# Mutating a minibinder against a PqqD family chaperone

The target is a lasso peptide biosynthesis PqqD family chaperone from Actinomycetes.

Target sequence: MTVRLPEHVTLVPVPGSEEGDRPAAVLLDGRTGDYWQLNATAHLVLSALLDGASSGEAARALVDAHPEAAGRAQADVDEIVAGLTTAGLIE

Starting binder sequence: MSKKRKRRLRLRSMLDDPNGRKLILSVEVELEEDESAEEFVEKVYEEYEEEIVEKVGEEEAEEILEKYEDEIIKGLLFLAELIKKHVFGNN

A model of the two together, with the target as the first chain:
């Protein structure tokens, strides 16, 4: 399970986040011209996966940032991956 | 004649509802070249409010908007500037 951005997709973090926190981000689909806004959680998960983390490692990163999410972190990762994959924004 | 450029955009956002499920919003808006970022944010935020209410109902929509208002506004302001540079070539 290796996640990457297609050549036509660009990830741009939104400035103004504090250090240590994962900021929101924008995905630009250069093929369609669509703009996607990701909240901090989705950006955290996507960034981990793009850095080579497994889905389980991304879920642990989410729990590290938000310990109260332990019961749903893996489901959140799965939903984020499925949504971005269906939208054609990751492969 | 004035050559005031416009760009029709599809904007999508991935947010969390109060139960942690992912909400995907999709609105189509026009950005005018001379429109301020604040004007753009105001109209897109209104569109987001309407779509969130439609998807989850007024009570949950208020909860989501109260929780995420600052993040949404920051992201939309950044997106407006990003789109102006990308679409209109302004530096």
């Amino acid at each position: 399970m290796t996640v990457r951005l297609p050549e036509h997709v660009t990830l741009v973090p939104v400035p103004g986040s504090e250090e240590g926190d994962r900021p929101a981000a924008v995905l630009l689909d250069g093929r369609t011209g669509d703009y996607w806004q990701l909240n901090a959680t989705a950006h955290l998960v996507l960034s981990a996966l793009l850095d080579g983390a497994s889905s389980g490692e991304a879920a642990r990163a989410l729990v590290d940032a938000h310990p109260e999410a332990a019961g749903r972190a893996q489901a959140d990762v799965d939903e984020i991956v499925a949504g971005l994959t269906t939208a054609g924004l990751i492969e | 004649m004035s050559k005031k450029r416009k760009r029709r955009l599809r904007l999508r956002s991935m947010l969390d509802d109060p139960n942690g499920r992912k909400l995907i919003l999709s609105v189509e808006v026009e950005l005018e070249e001379d429109e301020s970022a604040e004007e753009f944010v105001e109209k897109v935020y209104e569109e987001y409010e309407e779509e969130i209410v439609e998807k989850v109902g007024e009570e949950e929509a208020e909860e989501i908007l109260e929780k995420y208002e600052d993040e949404i506004i920051k992201g939309l302001l950044f997106l407006a500037e990003l789109i102006k540079k990308h679409v209109f070539g302004n530096n």

Every structure and binding outcome described here is computed rather than measured.

## Leu9Trp and Ser13Leu

Q: In the binder's first strand, Leu9 rests against target Tyr35, and Ser13 grazes target Gln37. Do Leu9Trp and Ser13Leu together hurt binding?

A: Yes, they are predicted to hurt it, so the starting design remains the parent sequence. The mutant has no reliable placement on the target. Tryptophan may be too bulky here, but either mutation could be responsible.

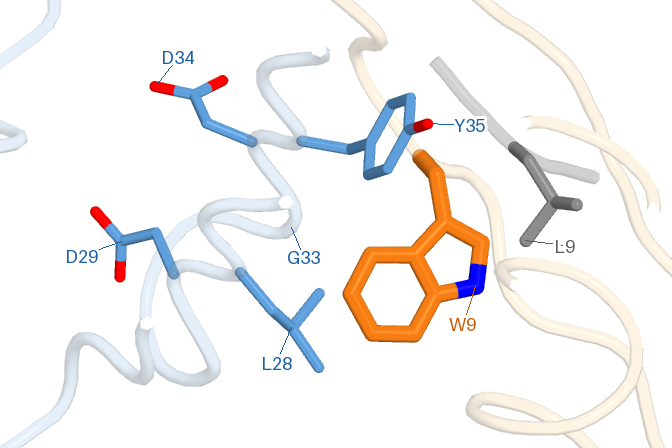
Leu9Trp near target Leu28, Asp34 and Tyr35, with the old side chain gray, the new one orange and target residues blue. Dashes in these pictures mark polar contacts in a single prediction; the text goes by what most predictions agree on, which may be fewer bonds.

## Leu15Phe and Gly75Ala

Q: Binder Leu15, in the first strand, lightly touches target Asn39, while Gly75, in the binder's second helix, skims target Val14 and Gln37. Is Leu15Phe with Gly75Ala an improvement or a regression?

A: A predicted regression, with no dependable binding geometry. Both mutations add bulk, so one or both sites may have little room to spare.

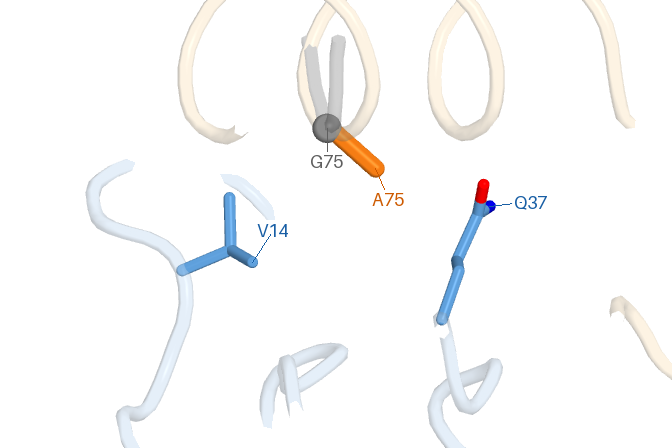
Gly75Ala beside target Val14 and Gln37.

## Arg10Glu

Q: In the binder's first strand, Arg10 lies against target Asp34, forms a salt bridge with it, and shares a backbone hydrogen bond with target Tyr35. Would you expect Arg10Glu to loosen the binder's hold?

A: Yes, the modelled hold loosens. The backbone bond survives, but the glutamate puts a negative charge beside target Asp34. Turning attraction into repulsion probably explains the loss.

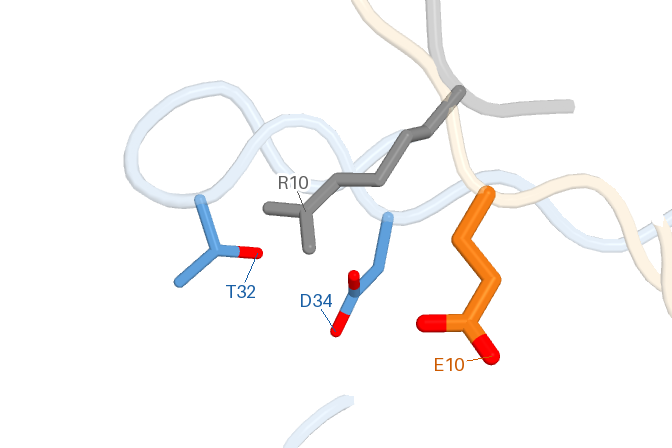
Arg10Glu beside target Thr32 and Asp34.

## Leu9Ser

Q: Binder Leu9 offers a nonpolar surface to target Tyr35. Can I order Leu9Ser without worrying about losing binding?

A: No, binding is predicted to drop, and the mutant's position on the target is uncertain. Small, polar serine probably cannot replace leucine's packing against the tyrosine.

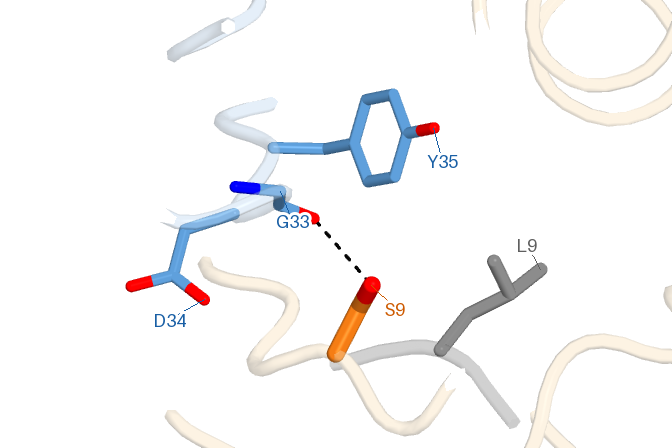
Leu9Ser near target Gly33, Asp34 and Tyr35.

## Asp16Asn and Leu76Val

Q: The binder's first-strand Asp16 hydrogen-bonds to target Asn39, and its helical Leu76 just reaches target Gln37. Is binding worse or better with Asp16Asn and Leu76Val?

A: Far worse in the prediction, with no trustworthy complex to explain why. Valine suits helices less well than leucine, but its effect cannot be separated from removing the aspartate's charge.

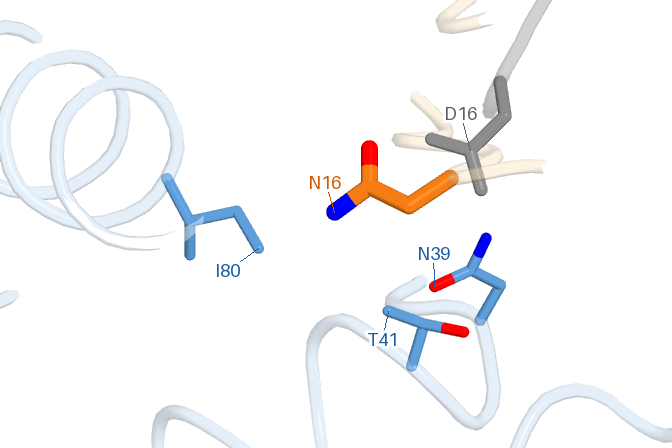
Asp16Asn near target Asn39, Thr41 and Ile80.

## His86Phe

Q: His86, in the binder's second helix, leans on target Leu28. What does His86Phe do to the interaction?

A: It loosens the predicted interaction. Phenylalanine seems a natural partner for leucine, but the mutant cannot be placed reliably, so the cause remains unclear.

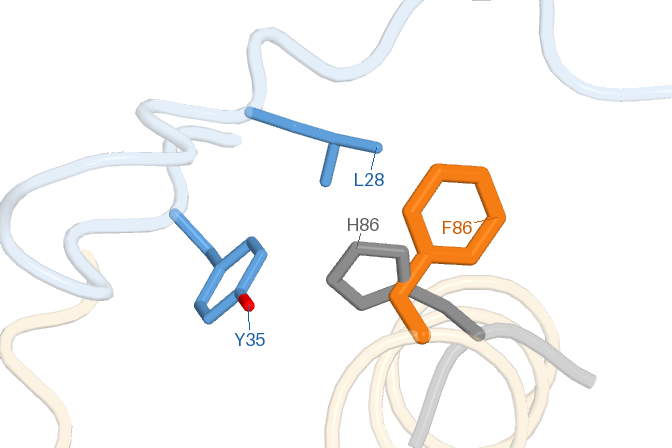
His86Phe beside target Leu28 and Tyr35.

## Ser13His and Met14Asp

Q: Binder Ser13 grazes target Gln37. Binder Met14 pairs with that residue's backbone and nestles against target Ile80 and Leu84. Do Ser13His and Met14Asp hurt binding?

A: Yes, computed binding suffers, and no convincing arrangement emerges. A charged aspartate probably fits poorly against those hydrophobic residues, although Ser13His may contribute.

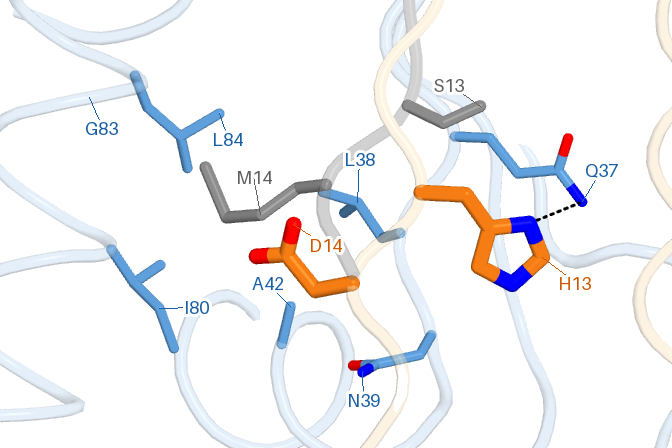
Met14Asp and Ser13His near target Gln37, Ile80 and Leu84.

## Asp16Ala, Ile83Val and Val87Ala

Q: The parent sequence is still the starting design, whose Asp16 hydrogen-bonds to target Asn39. In its second helix, Ile83 presses against target Tyr35, which binder Val87 only brushes. Is combining Asp16Ala, Ile83Val and Val87Ala an improvement or a regression?

A: A predicted improvement, and this mutant becomes the parent sequence. Binder Ala16 hydrogen-bonds through its backbone to target Asn39 and fits against target Thr41, Ala42 and Ile80. Binder Val83 still meets the tyrosine, while Ala87 has no stable contact.

The binder's Ser13, Met14 and Leu15 also gain contacts, although its Lys22 loses a salt bridge to target Asp76. A small, uncharged alanine at position 16 may let the strand settle closer, but this mutant does not isolate that effect.

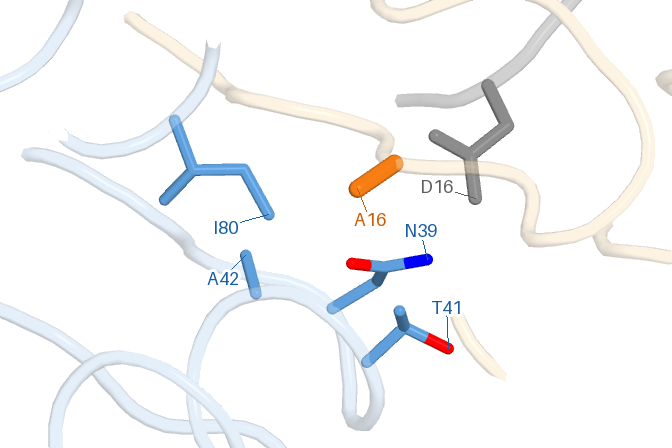
Asp16Ala among target Asn39, Thr41, Ala42 and Ile80.

## Leu82Val

Q: Leu82, in the binder's second helix, sits against target Val26. Would you expect Leu82Val to loosen the hold?

A: No, the predicted hold is about the same, and the mutation is not kept. Valine contacts target Leu28 instead, so one hydrophobic contact may compensate for another.

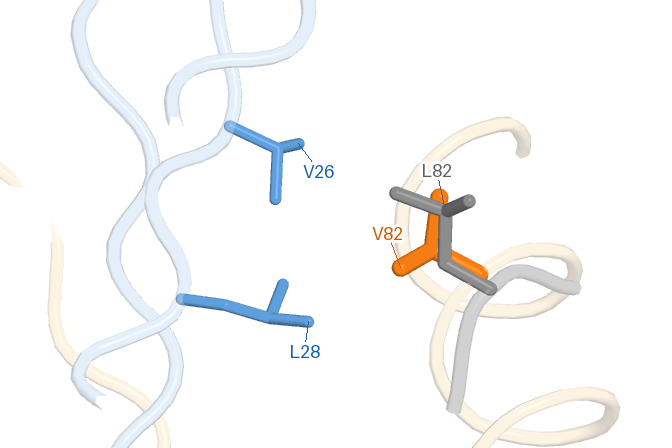
Leu82Val beside target Val26 and Leu28.

## Val83Ile

Q: Binder Val83 contacts target Tyr35. Can I order Val83Ile, which restores the starting residue, without worrying about losing binding?

A: Yes, binding is predicted to improve, and this becomes the parent sequence. Isoleucine meets the same tyrosine, and its extra carbon may fill the space better or its shape may suit the helix. The earlier triple mutant therefore probably gained despite Ile83Val.

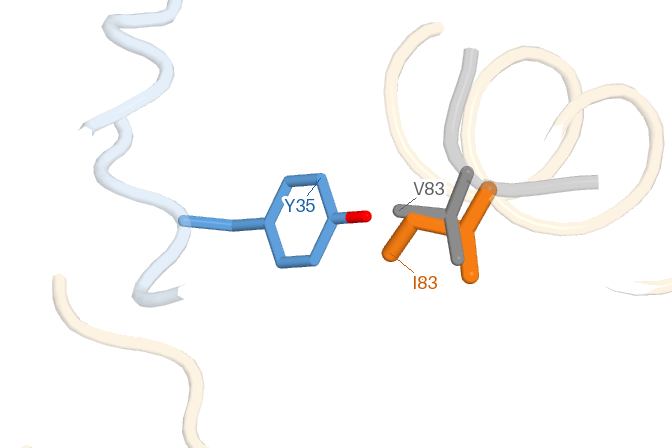
Val83Ile beside target Tyr35.

## Leu11Phe and Arg12Gln

Q: In the binder's first strand, Leu11 touches target Tyr35. Binder Arg12 lies on target Trp36 and makes backbone hydrogen bonds with target Tyr35 and Gln37. Is binding worse or better with Leu11Phe and Arg12Gln?

A: Predicted binding is far worse. Both new residues keep the same partners, so the contacts do not explain the drop.

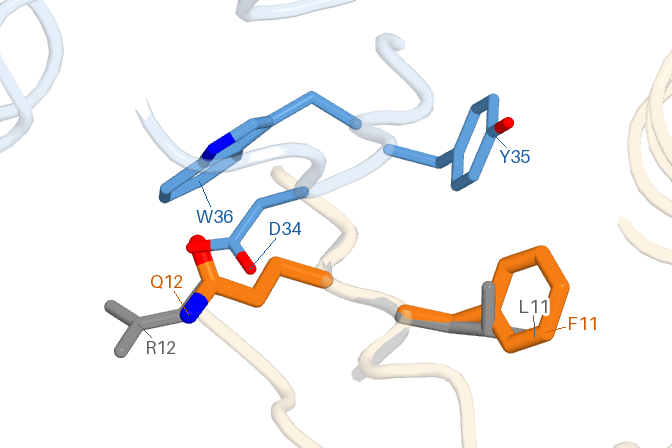
Arg12Gln and Leu11Phe beside target Asp34, Tyr35 and Trp36.

## Arg12Asn and Ala87Val

Q: Binder Arg12 pairs with the target's strand and rests on its Trp36, while binder Ala87 has no lasting target contact. What do Arg12Asn and Ala87Val do to the interaction?

A: They tighten the modelled interaction, and both enter the parent sequence. Binder Asn12 keeps the old contacts and adds a hydrogen bond to the backbone of target Tyr35, a residue that the restored valine lightly touches. Either could account for the gain.

Binder Arg10 meanwhile loses its salt bridge to target Asp34. This suggests that Arg10Glu suffers from repulsion as well as from the missing bridge.

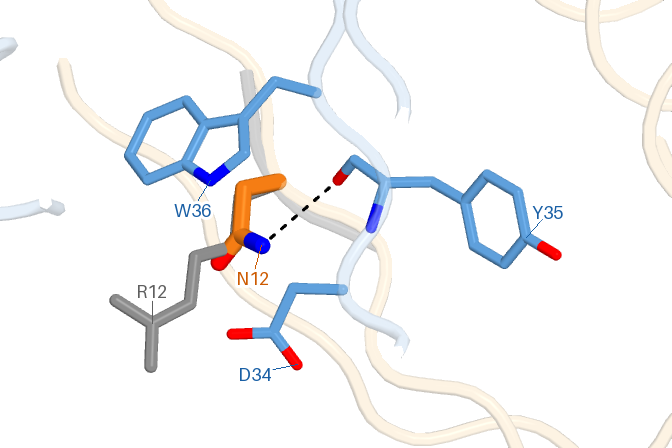
Arg12Asn beside target Asp34, Tyr35 and Trp36.

## Asn12Arg, Ala16Asp and Phe78Ala

Q: Binder Asn12 bonds to the target's strand, and binder Ala16 fits against target Thr41, Ala42 and Ile80. The binder's helical Phe78 covers target Val12, Val14, Pro15 and Val26. Do Asn12Arg, Ala16Asp and Phe78Ala hurt binding?

A: Yes, the predicted loss is large. In the binder, Arg12 lacks asparagine's extra hydrogen bond, Asp16 finds no steady partner, and Ala78 reaches only target Val14. Lost packing at two separate patches is a plausible cause, though no single mutation can be blamed.

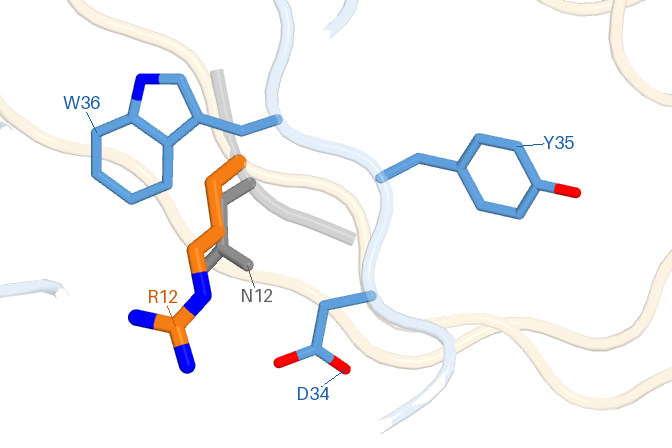
Asn12Arg beside target Asp34, Tyr35 and Trp36.

## Lys22Tyr

Q: Lys22, in the binder's second strand, lies along target Glu79 and Ile80. Is Lys22Tyr an improvement or a regression over the parent sequence?

A: Neither; it is predicted to perform on par, so lysine stays. Tyrosine keeps both contacts and adds a hydrogen bond to the backbone of target Glu79. That bond may merely replace one with water.

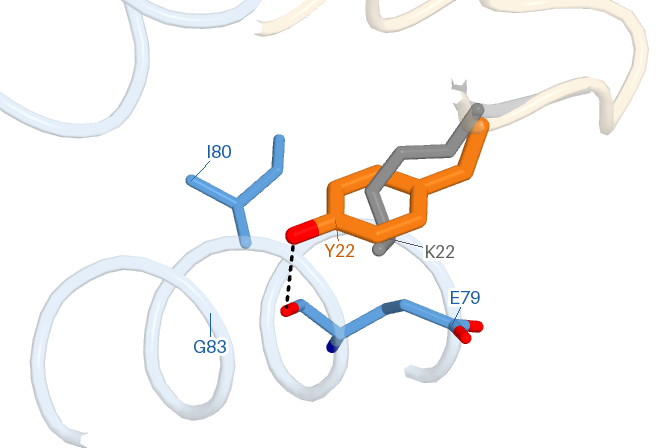
Lys22Tyr near target Glu79, Ile80 and Gly83.

## Asn12Ser, Asp17Thr and Leu82Glu

Q: The side chain of binder Asn12 bonds to the backbone of target Tyr35. Binder Asp17 and Leu82 now only brush target Asp76 and Val26, respectively. Would you expect Asn12Ser, Asp17Thr and Leu82Glu to loosen the hold?

A: Yes, the computed hold loosens. Serine preserves the strand pairing but lacks the side-chain bond. Threonine still skims target Asp76, and glutamate grazes target Leu28. The missing bond or a charge near hydrophobic residues could be responsible.

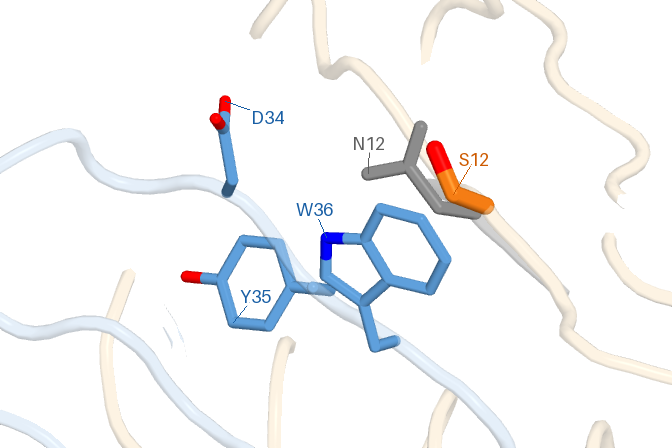
Asn12Ser beside target Asp34, Tyr35 and Trp36.

## Ala16Leu and Glu71Asp

Q: Binder Ala16 meets target Thr41, Ala42 and Ile80. Glu71, in the binder's second helix, contacts target Ala24 and Asn39 and hydrogen-bonds to the backbone of target Ala40. Can I order Ala16Leu with Glu71Asp without risking binding?

A: No, binding is expected to fall sharply. Leucine trades contact with target Ile80 for Asp76, while aspartate loses glutamate's contacts and scarcely reaches target Gln37. The first side chain may be too large, the second too short, or both.

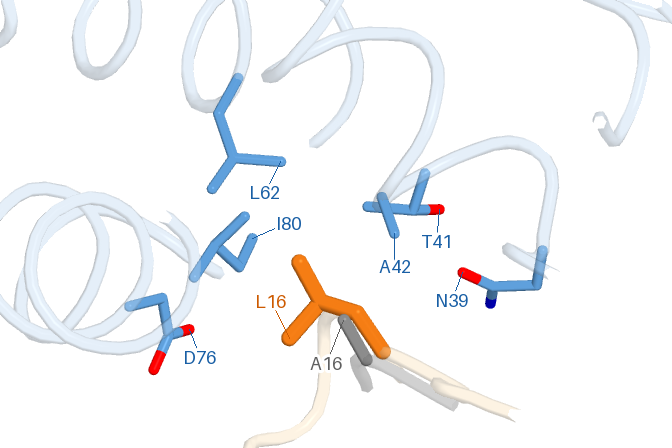
Ala16Leu among target Asn39, Thr41, Ala42, Asp76 and Ile80.

## Asn12Phe and Ile72Leu

Q: Binder Asn12 hydrogen-bonds to target Tyr35 and Gln37 and rests on target Trp36. The backbone of the binder's helical Ile72 also bonds to target Gln37. Is binding worse or better with Asn12Phe and Ile72Leu?

A: Better in the prediction, and both mutations are kept. Binder Phe12 retains the backbone pairing and lies against target Asp34 and Trp36, while binder Leu72 keeps its predecessor's bond. Salt bridges return between binder Arg10 and target Asp34, and between binder Lys22 and target Asp76. Aromatic packing may outweigh asparagine's lost hydrogen bond, though leucine could also help by suiting the helix.

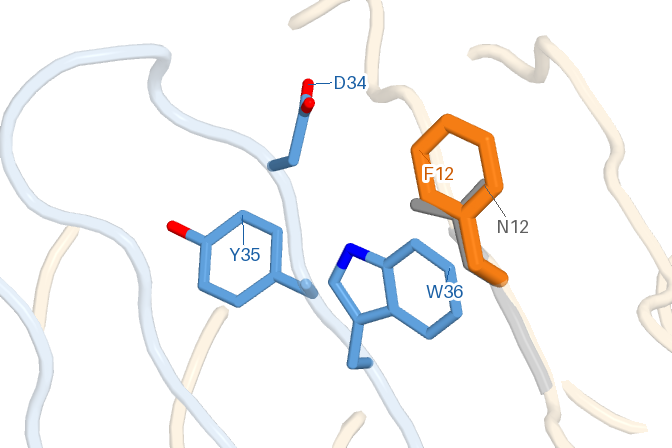
Asn12Phe beside target Asp34, Tyr35 and Trp36.

## The resulting design

The best design is the Asn12Phe and Ile72Leu mutant. It differs from the start by Arg12Phe, Asp16Ala and Ile72Leu, and is predicted to bind far better, with a confidently modelled interface.

Final binder sequence: MSKKRKRRLRLFSMLADPNGRKLILSVEVELEEDESAEEFVEKVYEEYEEEIVEKVGEEEAEEILEKYEDELIKGLLFLAELIKKHVFGNN

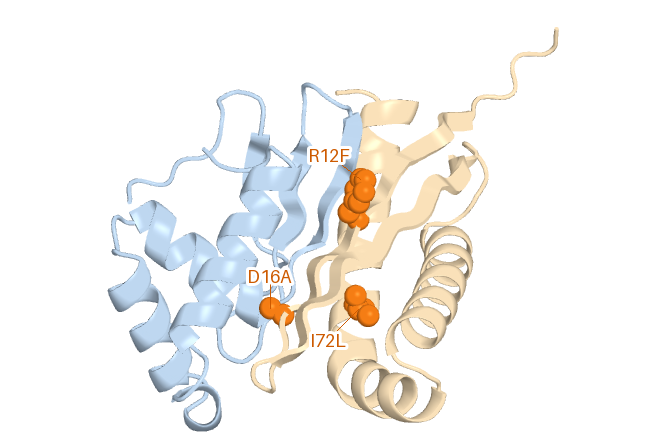
The final complex, with the target pale blue, the binder pale orange and side chains that differ from the start as orange spheres.

## What this target wants from a binder

The predictions favor a binder strand whose positions 10, 12 and 14 pair with the backbone of target Tyr35, Gln37 and Asn39. Its preferred side chains are arginine at 10 beside target Asp34, phenylalanine at 12 against target Trp36, hydrophobic methionine at 14 toward target Ile80 and Leu84, and small alanine at 16 near target Thr41 and Ala42. The evidence for 12, 14 and 16 comes only from combined mutations.

In the binder's second helix, the favored arrangement has Glu71 reaching the backbone of target Ala40, Phe78 covering the hydrophobic patch around target Val14 and Val26, and Leu79 and Ile83 joining binder Leu11 around target Tyr35. Isoleucine is preferred to valine at 83, whereas binder position 82 tolerates valine and position 22 tolerates tyrosine.

The predictions argue against glutamate at binder position 10, serine at 9 and phenylalanine at 86, each tested alone. With less certainty, they also discourage acidic residues at 14, 16 and 82, extra bulk at 9, 11, 15, 16 and 75, and shorter side chains at 71, 76 and 78.